Engineer: How can a small binder cover exposed hydrophobic side chains when charged ones sit right beside them? That is the problem at this site on a DUF4351 domain-containing protein from Ectothiorhodospira.

The target sequence is MPYVNTIERVEREKALQQGVEQGLEQGVGQGRQLEARRILQRQLSKRFGELPDWVSEQLEAADVDQLEAWSDEILFAESLDALFRH

The starting minibinder is SRAAEFRRILRERQLEFLRGGKRNERLALRIFLELARYANEARDAGLPDVAAEFKFAMDVIIERAILRFPELRPVRDRVFAEVDAREARDRQ

Here is the predicted structure of the unmutated complex.
């Protein structure tokens, strides 16, 4: 663009750098959440068999902190109901 | 009984992990390696259901620890490969 001035160029470069940084942070967070969900789903299936839809829905809605809490609780869970009623 | 003693050990190791092993890489690794040894011992004792219980706890504990200490991933892979290889030979 032959008419982009110095201020517009600096602001464009700054916005691009911020977008790259935000994209990297979001990718790492999404990767950790997806992996934690996948692992927990596999472990639940090993212990309890085919998972009902309501379990899958809770796993999809949960953040990393909730997924980690359930990952601890699976060691002693006697049933899906016991695990997810916290 | 032998099965009951193995299961008591398993519960003690699981509780030790929840109390401290989640936040301490060396302790998490020690617990994981002990569970692997007991899985082999339980299978050698003719208790494959008990061995499977130890392997399930290994999976839960190490995956939980890897979330905080990802450098444990190669150790997870090596230890499971060794346990699974022993298990496969015993079935022949």
């Amino acid at each position: 663009m032959p008419y982009v001035n110095t201020i517009e160029r600096v602001e464009r470069e700054k916005a691009l750098q911020q977008g790259v940084e935000q994209g990297l942070e979001q990718g790492v967070g999404q990767g950790r959440q997806l992996e934690a969900r996948r692992i927990l789903q596999r472990q639940l299936s090993k212990r309890f068999g085919e998972l009902p839809d309501w379990v899958s829905e809770q796993l999809e809605a949960a953040d990393v902190d909730q997924l980690e809490a359930w990952s601890d609780e699976i060691l002693f869970a006697e049933s899906l109901d016991a695990l997810f009623r916290h | 009984s032998r099965a009951a003693e193995f299961r008591r050990i398993l519960r003690e190791r699981q509780l030790e992990f929840l109390r401290g092993g989640k936040r301490n890489e060396r302790l998490a690794l020690r617990i994981f390696l002990e569970l692997a040894r007991y899985a082999n011992e339980a299978r050698d004792a003719g208790l494959p259901d008990v061995a499977a219980e130890f392997k399930f706890a290994m999976d839960v504990i190490i995956e939980r620890a890897i979330l905080r200490f990802p450098e444990l991933r190669p150790v997870r892979d090596r230890v499971f490969a060794e346990v699974d290889a022993r298990e496969a030979r015993d079935r022949q």

Analyst: All structures and binding effects discussed here are predicted, not measured. The target offers helical Ile39 and Ile74 and loop residues Leu75 and Phe76, alongside basic Arg42, Lys46 and Arg47 and acidic Glu68 and Asp72. The binder's first helix lies against the target's Leu75 and Phe76, its loop residue Lys22 pairs with the target's Asp72, and its third helix spans both charged patches.

Engineer: Every mutation is in the binder. What does Leu67Arg do?

Analyst: It is predicted to boost binding. Leu67, in the third helix, only rests against the target's Glu68. Arginine forms a salt bridge with that acid, hydrogen-bonds to target Ser71 and touches target Ala36. Charge pairing probably outweighs the loss of a bridge from binder Asp59 to target Lys46. Arg67 is carried forward.

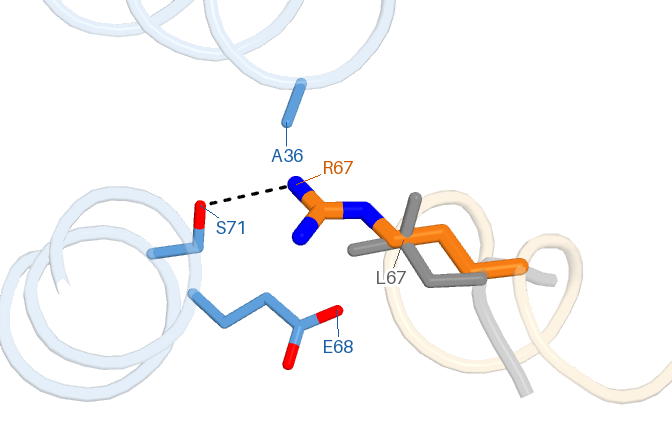
Leu67Arg beside target Ala36, Glu68 and Ser71, with the old side chain gray, the new one orange and target residues blue. Here and below, any dashes link polar atoms that lie close in one sampled model; some don't hold up in repeat predictions, and the text doesn't count them.

Engineer: And adding Gln14Phe with Asp49Arg?

Analyst: The pair is predicted to be advantageous, and both stay. In the first helix, Phe14 meets the target's Leu75 and Phe76 as glutamine does, but with a ring that plausibly suits them better. Binder Phe56 and Ala57 now reach target Leu75, while binder Leu18 leaves that loop. Position 49, in the third helix, has no lasting contact either way, though the credit cannot be divided.

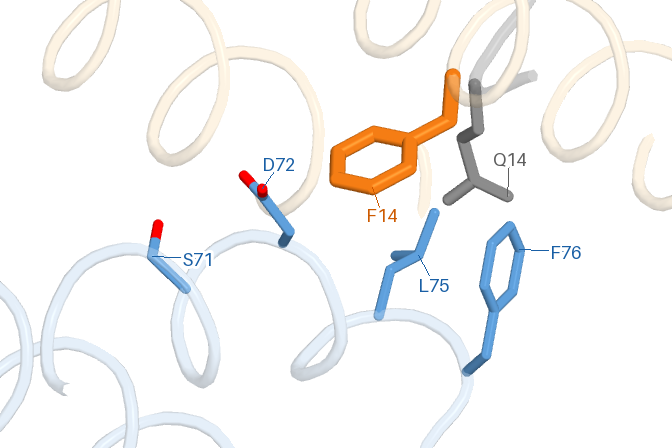
Gln14Phe with target Ser71, Asp72, Leu75 and Phe76.

Engineer: How do Leu18Ile, Val60Ile and Glu63Leu fare together?

Analyst: They bring a large predicted loss. Binder Ile18 still touches target Asp72 and, in the third helix, Ile60 and Leu63 still meet target Ile74 and Ile39. What disappears is the salt bridge that Glu63 makes to target Arg42 in the best design so far. That is a likely cause, though not an isolated one.

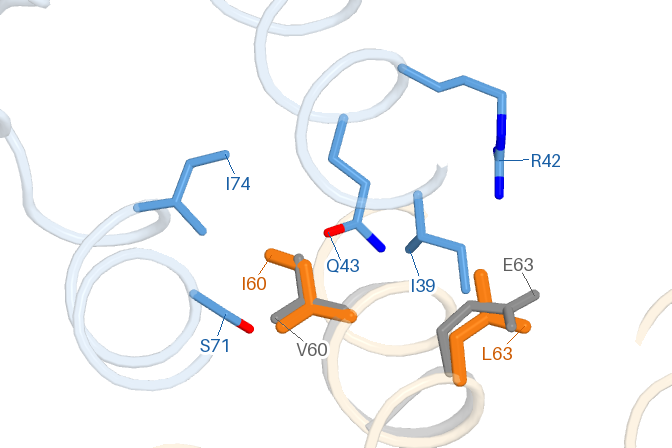
Glu63Leu and Val60Ile with target Ile39, Arg42, Gln43, Ser71 and Ile74.

Engineer: What about Leu18Ala with Arg67Gln?

Analyst: Predicted affinity is much lower. Alanine loses the leucine's contact with target Asp72, and neutral Gln67 settles against target Ala36 instead of pairing with Glu68. A bridge from binder Arg73 to target Glu35 also goes. Lost packing and lost charge could both contribute.

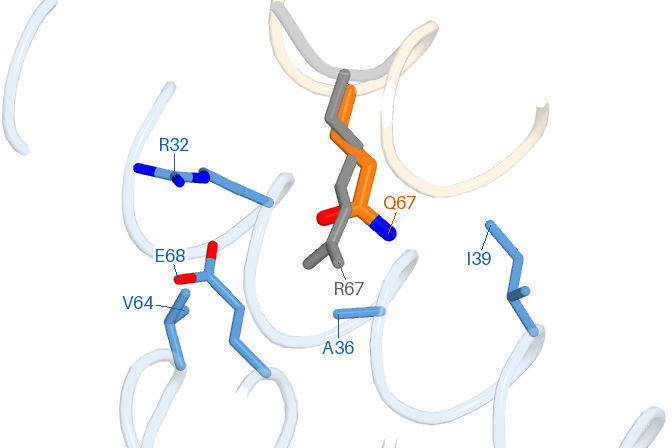
Arg67Gln with target Arg32, Ala36, Ile39, Val64 and Glu68.

Engineer: Suppose the mutations are Leu10Phe, Leu18Gln and Asp59Glu.

Analyst: This mutant is predicted to destabilize the complex severely, and it has no reliable placement on the target. Beforehand, first-helix Leu10 grazes target Leu75, Leu18 meets target Asp72, and third-helix Asp59 bonds to target Arg42 and Gln43. Glutamate keeps the charge with a longer reach, but without trustworthy new contacts no single mutation can be blamed.

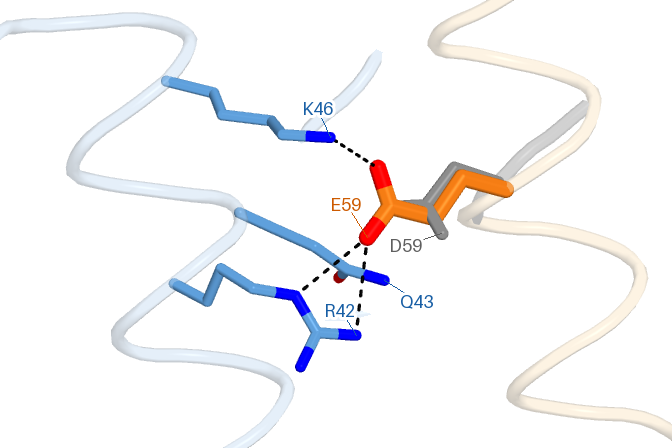
Asp59Glu with target Arg42, Gln43 and Lys46.

Engineer: What happens with Phe14Leu alone?

Analyst: It is predicted to diminish binding. Leucine still touches the target's Leu75 and Phe76, and binder Leu18 and Val60 gain contacts on that loop, but binder Phe56 and Ala57 lose Leu75. The broad aromatic ring seems to organize this patch better than a smaller aliphatic group, so Phe14 stays.

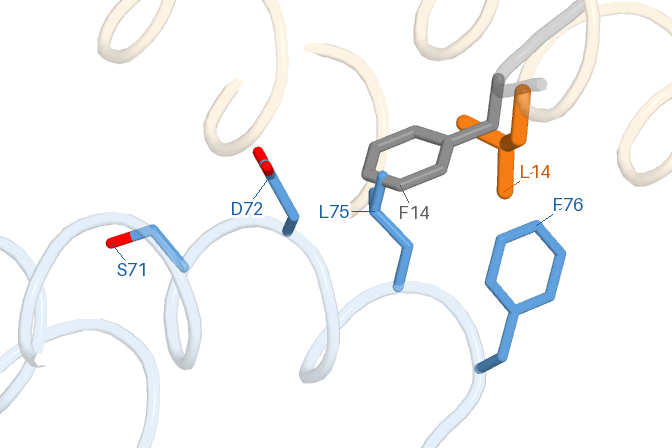
Phe14Leu with target Ser71, Asp72, Leu75 and Phe76.

Engineer: And Val60Ile paired with Arg67Tyr?

Analyst: The result is a predicted loss. Ile60 adds target Leu75 to its contact with Ile74, but Tyr67 lies against target Arg32, giving up the bridge to Glu68. Binder Arg73 again loses target Glu35. The extra packing apparently fails to compensate for the missing positive charge.

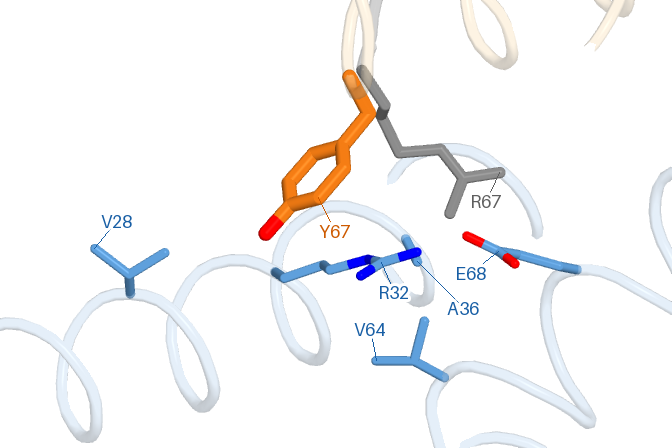
Arg67Tyr with target Val28, Arg32, Ala36, Val64 and Glu68.

Engineer: How does Glu63Tyr compare with the best design so far?

Analyst: Its predicted affinity is lower. Tyrosine keeps the contact with target Ile39 but cannot form a salt bridge with Arg42. This single mutation suggests that the carboxylate matters: glutamate can lay its methylene groups on the isoleucine while its tip pairs with the arginine.

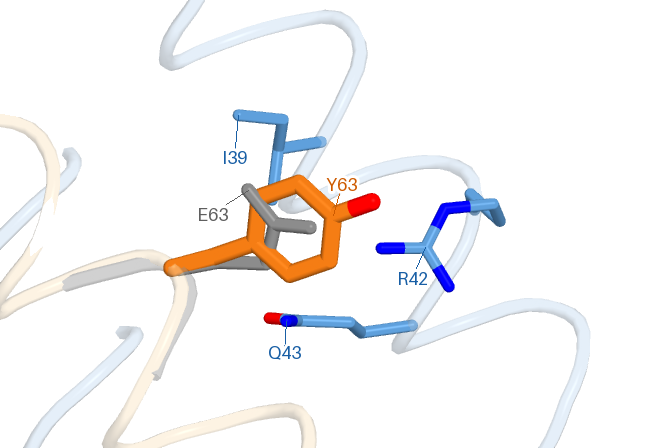
Glu63Tyr with target Ile39, Arg42 and Gln43.

Engineer: And Glu63Ile at the same position?

Analyst: That is predicted to be very damaging. Again, contact with target Ile39 survives and the Arg42 bridge does not. Binder Arg64 also trades its bridge to target Glu68 for hydrogen bonds to that residue's backbone and to Ser71. This rearrangement, or a beta-branched side chain fitting the helix poorly, may explain why it fares worse than tyrosine.

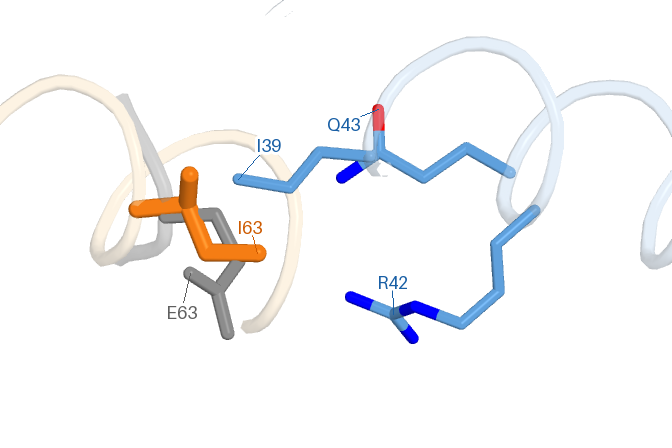
Glu63Ile with target Ile39, Arg42 and Gln43.

Engineer: What comes of Val60Thr with Arg64Tyr?

Analyst: A large predicted loss, with no dependable model of the complex. Threonine introduces a hydroxyl where valine touches target Ile74, and tyrosine removes a third-helix charge that pairs with target Glu68 and Asp72. Either could be responsible.

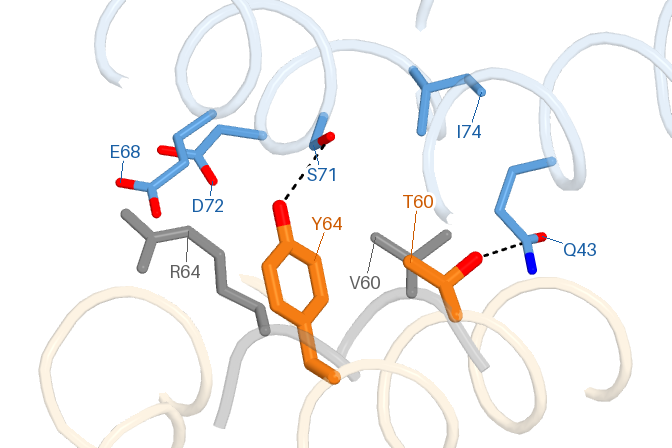
Arg64Tyr and Val60Thr with target Gln43, Glu68, Ser71, Asp72 and Ile74.

Engineer: How about Leu10Gly, Arg11Ile and Arg67Gln?

Analyst: Together they are predicted to diminish binding. In the first helix, glycine gives up a faint touch on target Leu75, and Ile11 only brushes target Phe76, which arginine lies against. Gln67 loses the bridge to target Glu68, and binder Arg73 loses Glu35. Both ends of the interface appear to loosen, and glycine may also make the helix less stable.

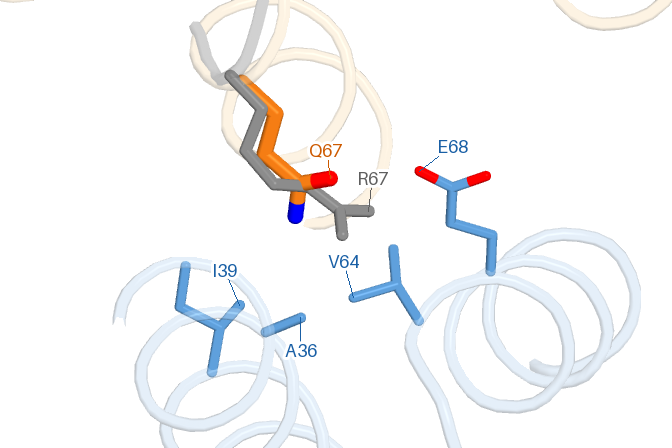
Arg67Gln with target Ala36, Ile39, Val64 and Glu68.

Engineer: What is the effect of Ala57Met, Glu63Gln and Arg64Leu?

Analyst: They are predicted to destabilize the complex greatly, leaving the binder's position uncertain. The mutant removes the charges that pair with target Arg42, Glu68 and Asp72, and adds bulk where third-helix Ala57 meets target Leu75. Lost pairing is a reasonable explanation, but crowding cannot be excluded.

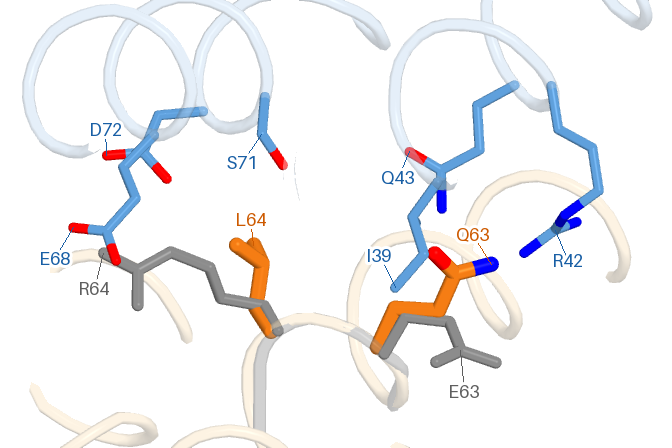
Arg64Leu and Glu63Gln, with the mutant laid onto the earlier design's pose, beside target Ile39, Arg42, Gln43, Glu68, Ser71 and Asp72.

Engineer: And Val60Leu with Arg64Gln?

Analyst: Predicted affinity is lower. Leu60 extends from target Ile74 to Gln43 and Leu75, but Gln64 merely skims target Ser71 and Asp72, without arginine's salt bridges. Binder Glu63 also loses its bridge to target Arg42. Wider hydrophobic contact does not seem to replace those charged pairs.

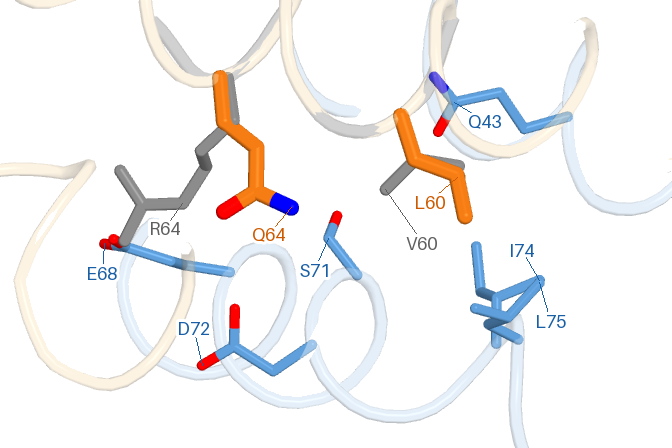
Val60Leu and Arg64Gln with target Gln43, Glu68, Ser71, Asp72, Ile74 and Leu75.

Engineer: What do Asp59Lys, Val60Ile and Arg67Ala do?

Analyst: The combination is predicted to be highly damaging, and no convincing bound arrangement emerges. Lysine puts a positive charge where aspartate pairs with target Arg42, Ile60 enlarges the side chain next to target Ile74, and alanine cannot pair with target Glu68. Repulsion and lost attraction are plausible causes, though they cannot be separated.

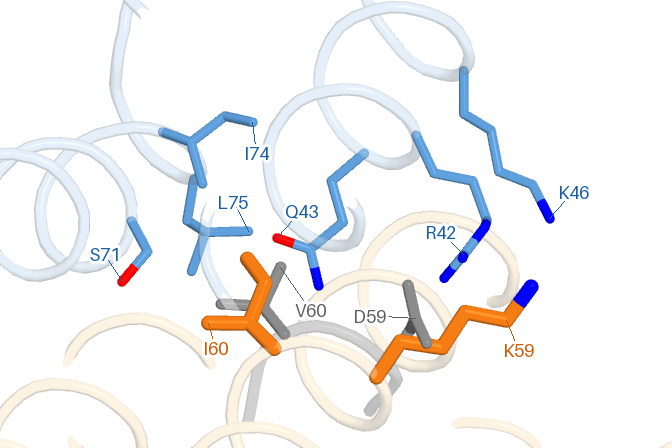
Val60Ile and Asp59Lys with target Arg42, Gln43, Lys46, Ser71, Ile74 and Leu75.

Engineer: What about Asp59Gln by itself?

Analyst: It is predicted to diminish binding sharply. Aspartate has a salt bridge to target Arg42 and a hydrogen bond to Gln43, whereas glutamine only grazes those residues and Lys46. Polarity alone seems insufficient here, and the short acid's charge and reach may both matter.

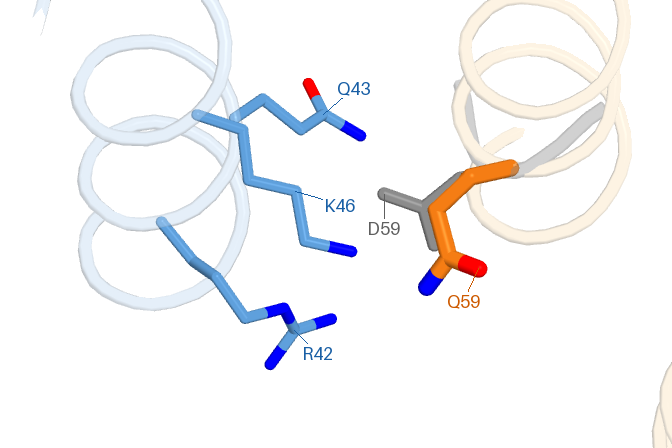
Asp59Gln with target Arg42, Gln43 and Lys46.

Engineer: And Arg64Asn?

Analyst: Here the predicted loss is large. Arginine lies along target Glu68 and pairs with both it and Asp72, while short, neutral asparagine hardly reaches target Ser71 and Asp72. Binder Glu63 also ends up near the like-charged target Glu35. The acidic patch appears to need a long, positive partner.

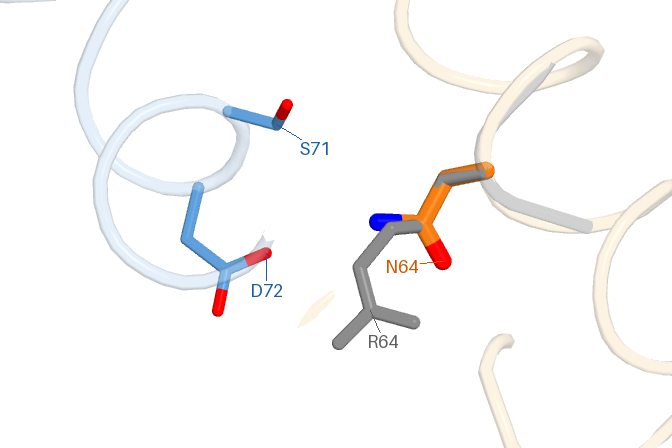
Arg64Asn, with the old binder laid onto the new pose, beside target Ser71 and Asp72.

Engineer: How do Lys22Arg, Phe56Leu and Glu63Phe turn out?

Analyst: They are predicted to destabilize the complex. Arg22 preserves the binder loop's bridge to target Asp72. Third-helix Leu56 keeps target Gln43 and Leu75 but loses the ring's contacts with Lys46, Arg47 and Ile74. Phe63 touches target Ile39 without bridging to Arg42, which fits the other losses at that position, although its share is unknown.

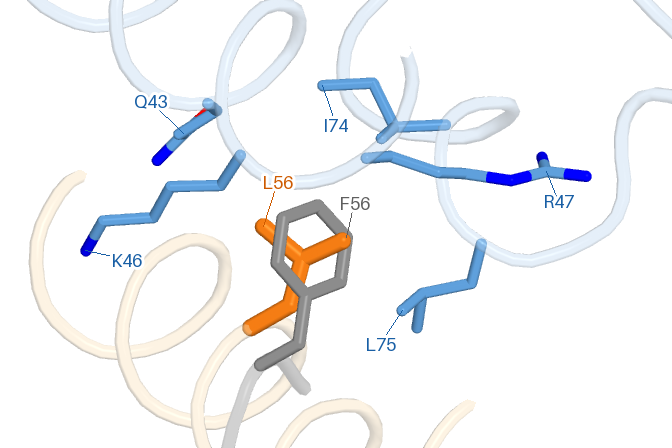
Phe56Leu with target Gln43, Lys46, Arg47, Ile74 and Leu75.

Engineer: And Glu5Tyr, Phe56Leu and Glu71Arg?

Analyst: This mutant is predicted to boost binding, and all three mutations are kept. Leu56 touches target Gln43, Lys46 and Leu75, giving up Arg47 and Ile74. The binder shifts: its Asp59 regains a bridge to target Lys46, its Val60 moves from target Ile74 to Ser71, and its Arg64 loses the bridge to target Glu68. Positions 5 and 71, in the binder's first and fourth helices, make no persistent contact before or after. The contacts do not clearly explain the gain, and leucine cannot take sole credit.

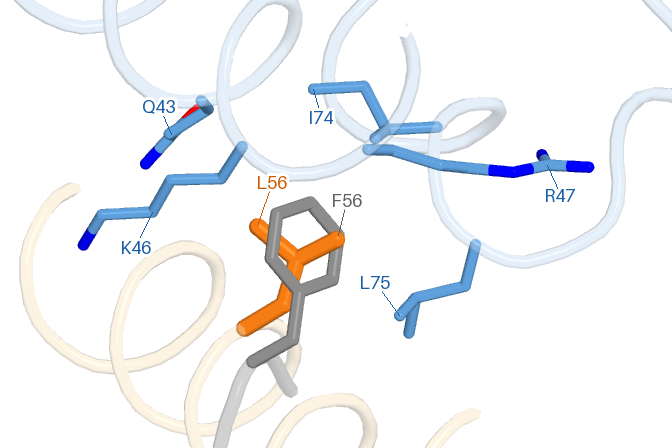
Phe56Leu with target Gln43, Lys46, Arg47, Ile74 and Leu75.

Engineer: Which design is best overall?

Analyst: That last mutant, which carries Glu5Tyr, Gln14Phe, Asp49Arg, Phe56Leu, Leu67Arg and Glu71Arg. Its predicted affinity is far higher than the starting design's, and its interface is modelled with confidence.

Its sequence is SRAAYFRRILRERFLEFLRGGKRNERLALRIFLELARYANEARDAGLPRVAAEFKLAMDVIIERAIRRFPRLRPVRDRVFAEVDAREARDRQ

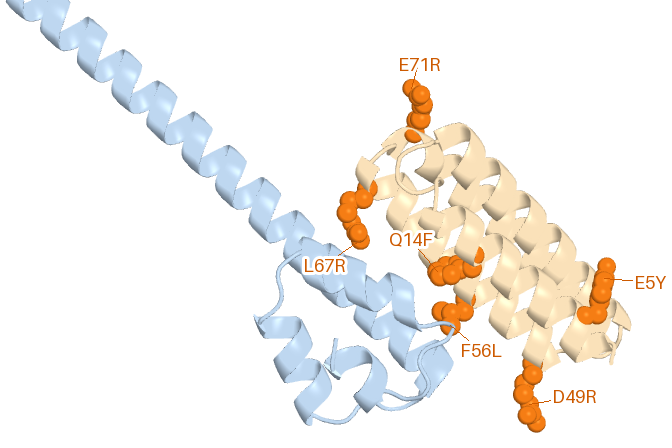
The final complex, with the target pale blue, the binder pale orange and side chains that differ from the start shown as orange spheres.

Engineer: So what does this target want from a binder?

Analyst: The predictions favor matched charges along the binder's third helix, next to a hydrophobic contact with the target's loop. Binder Asp59 and Glu63 supply acids for target Arg42, with Asp59 also engaging Gln43 and Lys46, and Glu63 covering Ile39. Long, positive Arg64 and Arg67 face target Asp72 and Glu68, supported by a basic residue at binder position 22.

At the target's Leu75 and Phe76, the predictions prefer an aromatic ring to leucine at binder position 14, with Arg11, Leu56 and Ala57 packed around the same loop. Binder Leu18 and Val60 are reasonable to retain, though neither is ever changed alone, and the same uncertainty applies to leucine over phenylalanine at 56.

The predictions argue against neutralizing binder positions 59, 63 or 64, or giving up the arginine at 67. On this surface, a side chain that keeps or extends packing at the expense of a salt bridge is expected to weaken binding.